# Side-chain swaps in a minibinder for a Citrobacter exported protein

The target, an exported protein from Citrobacter (possibly one domain of it): MTTHYSVALLFSLGVSTAAYCASHEQIISLYHLLPVGSVVKCEAIMKVKSRNTTIPVHMVSRITITGRQFNHLYFDGEATYSILNVGKPYLYVSYSAIQKIEGKQRRIRLELDRKNIHVDFPGNPEMERKTHEAYYNQPVSYVAYSDITINEPPGYTVRQYSYEVAAGVIIQTCSPENV

The starting binder, 70 residues long: MNIFYSPLLKSINKKNKDDPDFPLYMDSESDEEVTIESMKETLKEWKEKGIKLGNDDLLSFVDTLEKALK

The site is largely a sheet with a neighbouring helix. The binder's short strand pairs with target K47 and K49, while its helices cover hydrophobic residues such as target I55, I83, Y90 and Y135. Every structure and effect here is predicted, and none is measured.

## K10->L + E32->R + M39->S + L65->F

Problem: Binder K10 touches target Q138, E32 pairs with target K49, and M39 and L65 cover target I55 and I83. Keep these swaps or toss them?

Solution: Toss; predicted binding worsens sharply. Binder F65 retains its neighbours, but S39 hardly reaches the target and R32 forfeits the salt bridge. Either loss could contribute.

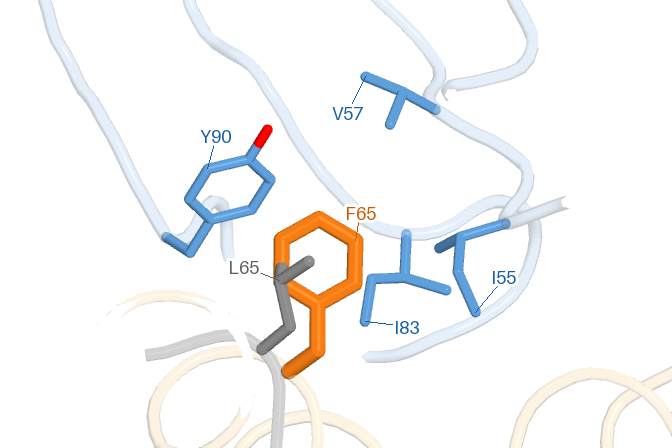
L65->F beside target I55, I83 and Y90, with the old side chain gray, the new one orange and target residues blue. These views use one predicted model apiece and draw its polar contacts as dashes; only those that persist from model to model count as bonds in the text.

## L24->I

Problem: Binder loop residue L24 grazes target K49 and S50. Is this candidate stronger, weaker or unchanged?

Solution: Unchanged, as modelled. Isoleucine also just skims the surface, so its different branching probably matters little.

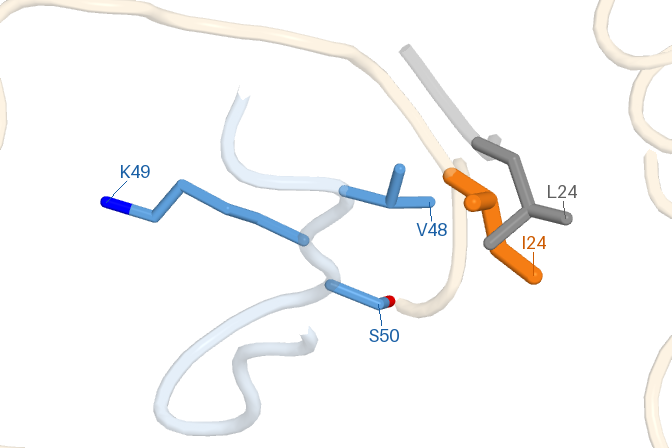
L24->I near target V48, K49 and S50.

## P7->V

Problem: P7, in the binder's first helix, rests against target A134 and Y135. Does valine bind worse than the current lead?

Solution: No, it is predicted to bind better, and becomes the current lead. V7 meets target Y135, Q138 and Y142. Its branched hydrocarbon may suit this aromatic surface, and it restores a backbone NH to the helix.

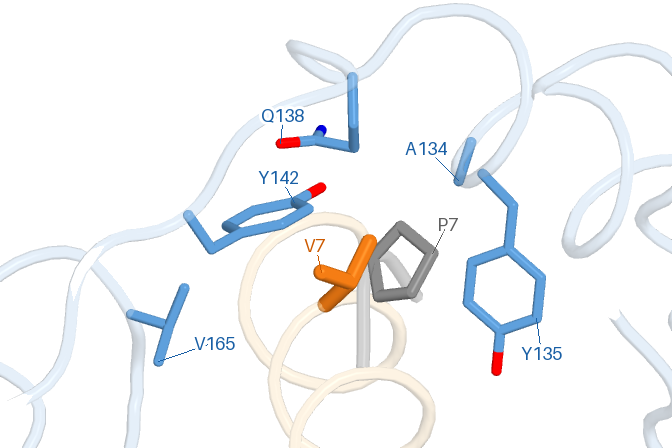
P7->V among target A134, Y135, Q138 and Y142.

## F4->P + P23->Y + Y25->T + I36->K

Problem: Binder F4 lies against target V93, Y95 and Y135. Binder P23 and Y25 make backbone hydrogen bonds to target S50 and K49, and I36 grazes target V86. Keep or toss?

Solution: Keep; predicted binding improves, and all these swaps enter the current lead. Binder P4 touches target Y142, Y23 reaches target V165, T25 preserves the strand pairing, and K36 makes no lasting contact. Binder N2 and I3 now hydrogen-bond to target Y95, and I3 covers target V93. The resettled N-terminus may help, though no single swap can take credit.

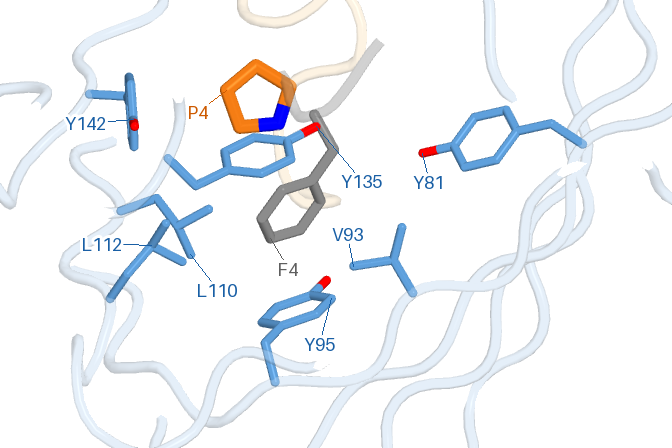
F4->P near target V93, Y95, Y135 and Y142.

## D21->Q

Problem: Binder loop residue D21 forms a salt bridge with target R51. Stronger, weaker or no change?

Solution: No change is predicted, so D21 stays. Glutamine gives up the bridge, which may be worth little if water competes for both charges.

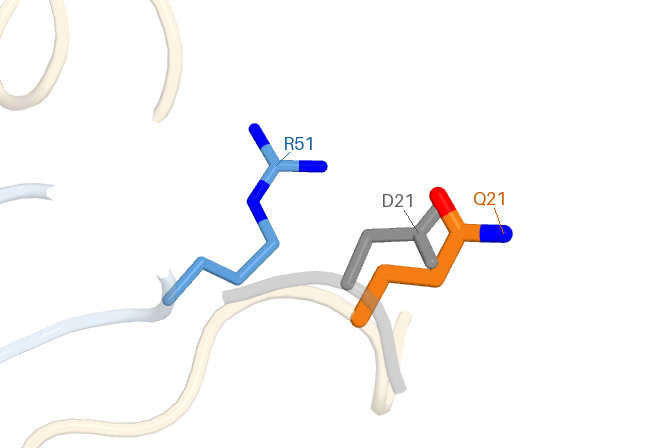
D21->Q beside target R51.

## Y5->L + S6->G + S11->K + S28->D

Problem: Binder Y5 touches target M46, Y81 and L91 and hydrogen-bonds to target Y90. Binder S6 and S11 are peripheral, while S28 hydrogen-bonds to the backbone of target I45 and I171. Is this candidate worse?

Solution: Yes, far worse in the prediction. Binder L5 retains only target Y81, and D28 loses serine's side-chain bonds. Aspartate cannot donate to a backbone carbonyl, which may be part of the cost.

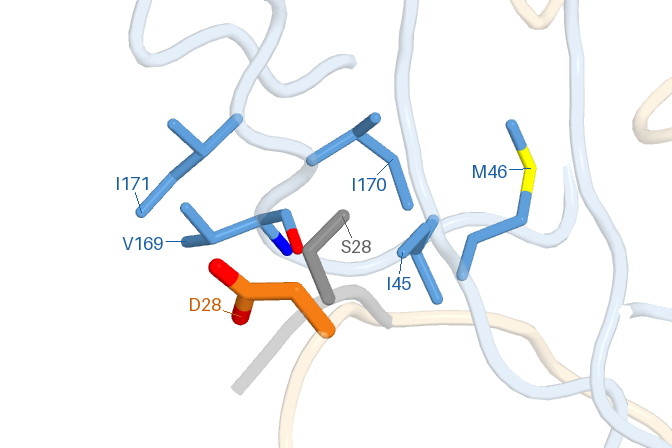
S28->D beside target I45, V169 and I171.

## T64->V

Problem: T64, in the binder's third helix, touches target Y90 and F121 and hydrogen-bonds to target N124. Keep or toss?

Solution: Either; predicted binding is unaffected, and T64 stays. Valine loses the hydrogen bond but keeps the aromatic neighbours and reaches target M127. Shape seems to matter more than the hydroxyl.

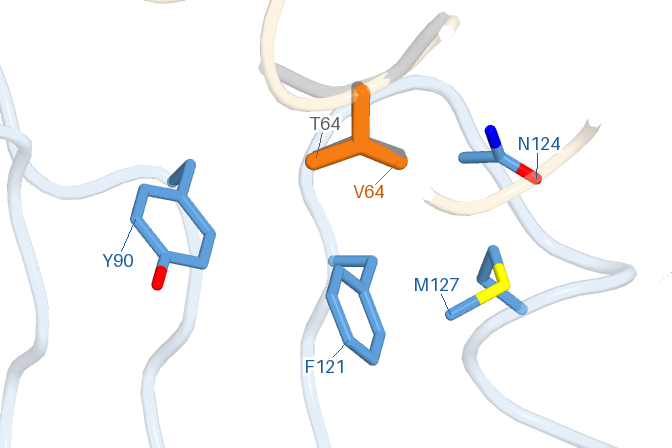
T64->V among target Y90, F121, N124 and M127.

## D27->E

Problem: Binder strand residue D27 pairs with the backbone of target K47 and the charge of target K49. Which bin: stronger, weaker or no change?

Solution: No change, as computed. Glutamate preserves both interactions, so the extra length appears tolerated. The current lead stands.

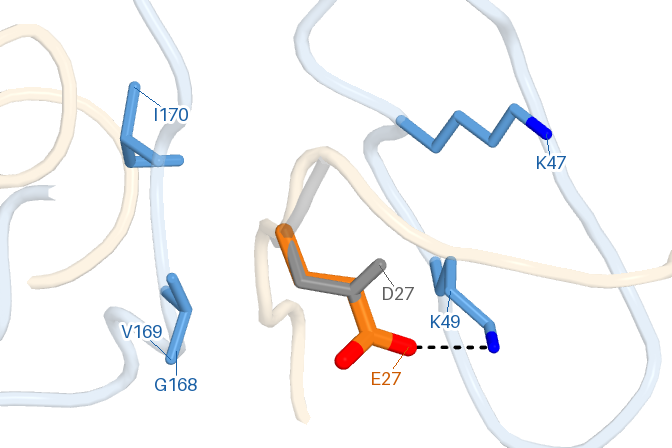
D27->E beside target K47, K49 and G168.

## M1->R + I3->V + L8->A + D31->S

Problem: Binder M1 touches target L110 and Y142, and I3 nestles among target V93, Y95, L112 and Y135. Binder L8 meets target T131, and D31 brushes target K47. Is binding worse?

Solution: Yes, it is predicted to be much worse. Binder S31 gains a hydrogen bond, but V3 retains only target Y135, R1 loses target Y142, and A8 makes scant contact. Weaker N-terminal anchoring is a plausible cause.

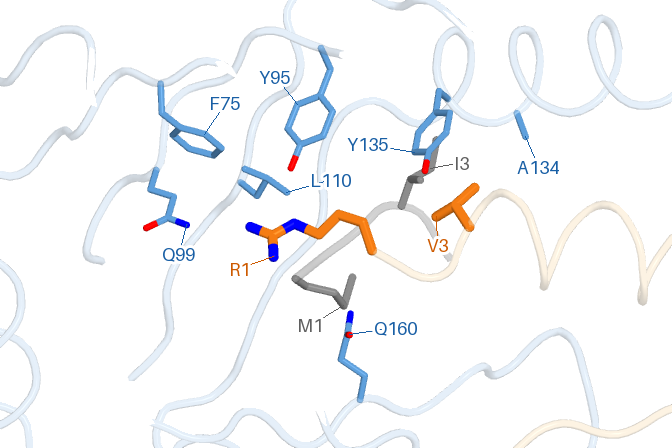
M1->R + I3->V near target Y95, L110 and Y135, with the old binder laid onto the new pose.

## F22->M + S28->W + L43->W + W46->T

Problem: Binder F22 touches target S50, and S28 bonds to target I45 and I171. In the binder's second helix, L43 and W46 cover target I55, with W46 also reaching target V48 and T53. Keep or toss?

Solution: Toss; modelled binding falls steeply. Binder T46 leaves most of tryptophan's footprint uncovered, W43 leaves target I55, and W28 lacks serine's bonds to target I45 and I171. Lost burial and lost hydrogen bonds could both matter.

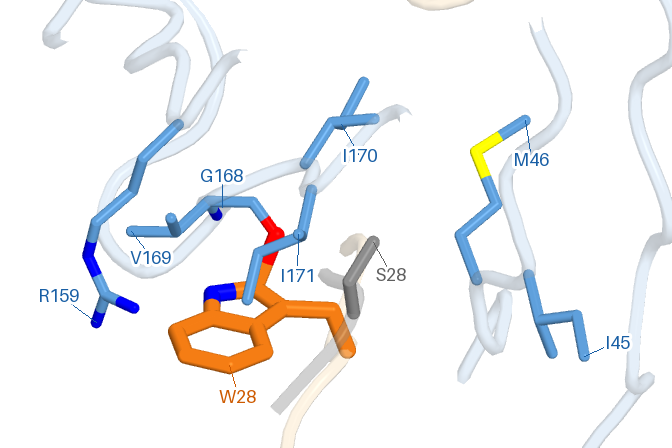
S28->W near target I45, V169 and I171.

## V7->I + V34->T + M39->F + T42->Q

Problem: Binder V7 touches target A134, Y135 and Y142. Binder V34, M39 and T42 line the target stretch from T53 to P56. Stronger, weaker or unchanged?

Solution: Weaker, by prediction. Binder F39 adds target V86 and Q42 bonds to the backbone of target T54, but I7 loses target Y142 and T34 loosens its hold. With gains and losses mixed, the contacts do not settle why.

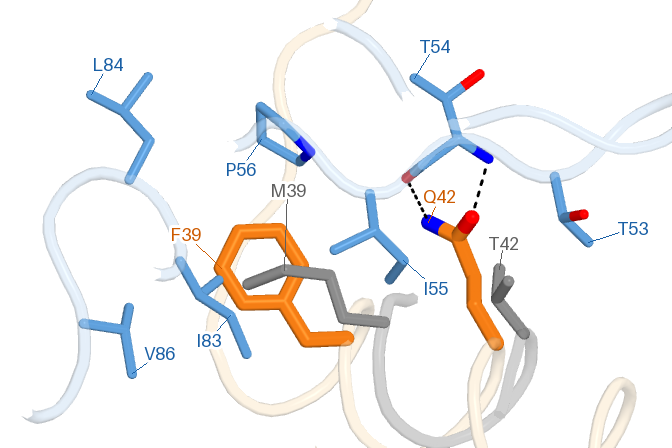
M39->F + T42->Q over target T54, I55, I83 and V86.

## F22->I

Problem: Binder loop residue F22 leans against target S50. Is isoleucine worse?

Solution: No, predicted binding is comparable, and F22 stays. Isoleucine hardly reaches that serine, suggesting the ring contributes little.

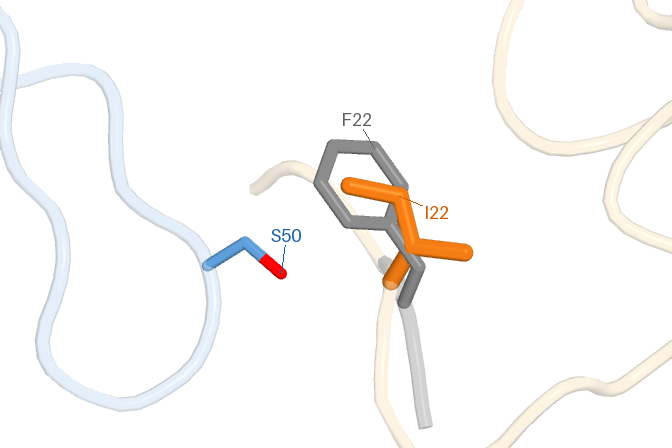
F22->I beside target S50.

## D31->S

Problem: Binder loop residue D31 only brushes target K47. Keep or toss this swap on its own?

Solution: Either; no effect on binding is expected, and the current lead stands. Serine is similarly detached, so this swap probably did not drive the earlier loss with M1->R + I3->V + L8->A.

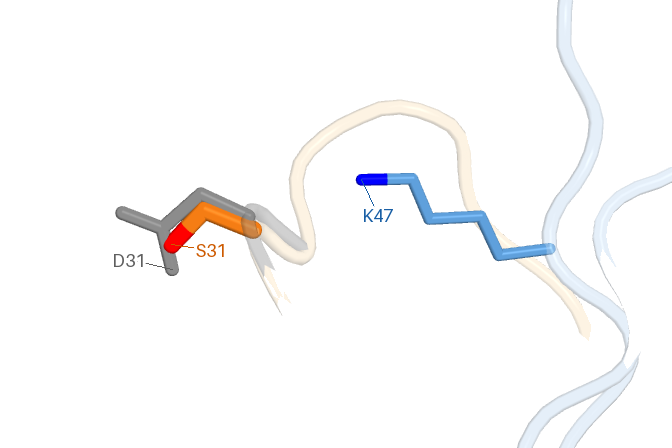
D31->S near target K47.

## K10->Q + F22->L + M39->Q + L69->N

Problem: Binder K10 now pairs with target E164, and F22 touches target S50. Binder M39 and L69 share target I83, with L69 also covering target V86. Stronger, weaker or unchanged?

Solution: Much weaker, as predicted. The salt bridge goes, binder Q39 loses target I83, and N69 loses target V86. Amides probably suit this hydrophobic patch poorly, though their share of the loss is unknown.

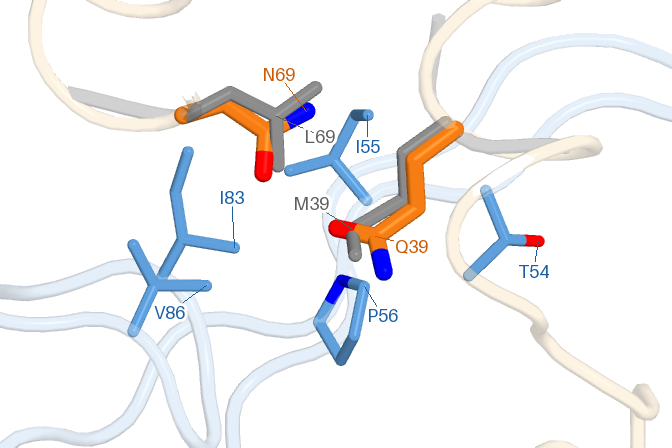
M39->Q + L69->N near target I55, I83 and V86.

## I3->R + K14->L + D31->N + L65->I

Problem: Binder I3 occupies the patch around target V93 and Y95, and L65 touches target I83 and Y90. Binder K14 and D31 make only glancing contact. Is this candidate worse?

Solution: Yes, modelled binding is far worse. Binder I65 retains its neighbours, but R3 leaves the patch and bonds to the backbone of target Y135 and P139. As with valine at this position, lost hydrophobic anchoring may contribute.

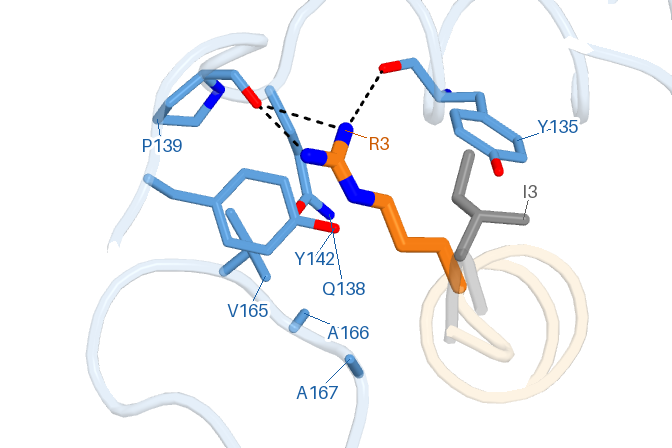
I3->R near target Y135, P139 and Y142, with the old binder laid onto the new pose.

## E29->W + D57->N + D63->H + L65->Y

Problem: Binder E29 and D57 form salt bridges with target R159 and K130. Binder D63 grazes target N124, and L65 touches target I83 and Y90. Keep or toss?

Solution: Toss; predicted binding drops sharply. Binder Y65 hydrogen-bonds to target Y90, but both bridges vanish and binder N2 and I3 lose contacts. Charge pairing may matter here. Every replacement of L65 also comes in a losing group, but none is tested alone.

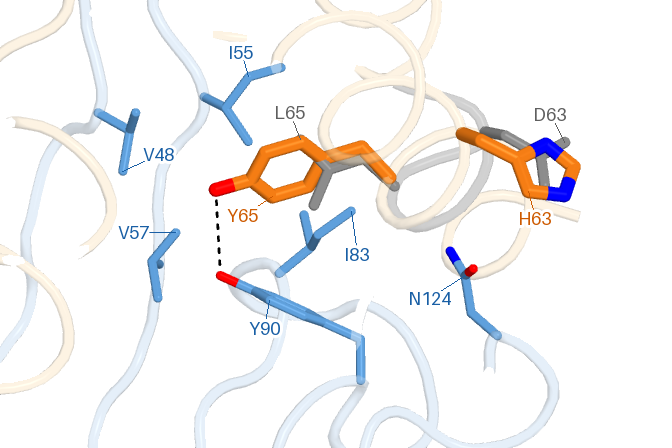
L65->Y + D63->H near target I55, I83, Y90 and N124.

## What this target wants

The best design carries P7->V and F4->P + P23->Y + Y25->T + I36->K. It is predicted to bind far better than the start, with a confidently modelled interface.

Its sequence: MNIPYSVLLKSINKKNKDDPDFYLTMDSESDEEVTKESMKETLKEWKEKGIKLGNDDLLSFVDTLEKALK

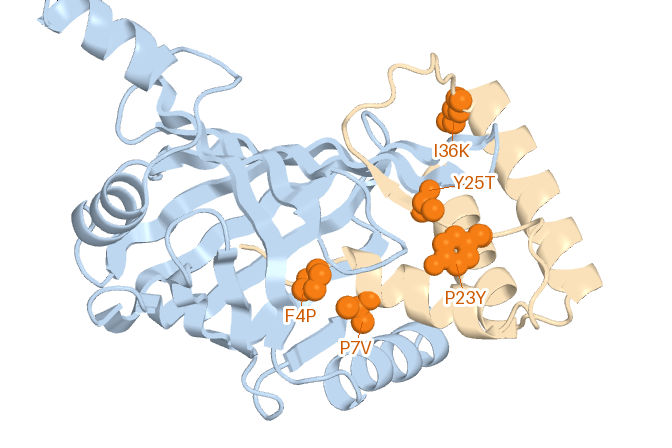
The whole final complex, target pale blue and binder pale orange, with side chains that differ from the start as orange spheres.

The predictions favor a hydrophobic N-terminal anchor: binder M1, I3 and Y5 against the target sheet, with P4 and V7 by target Y135 and Y142. They favor backbone pairing along binder residues 25 to 28, ending in serine's small hydroxyl. Hydrophobic binder M39, L43, W46, L65 and L69 cover the surface around target I55, I83 and Y90, while acidic E29 and D57 face target R159 and K130.

Binder positions 21, 22, 24, 27, 31 and 64 tolerate the single swaps tried, without predicted gain. The predictions argue against shrinking the hydrophobic anchors, making them polar or charged, and replacing S28, though these warnings rest on grouped swaps. Only P7->V improves predicted binding in isolation.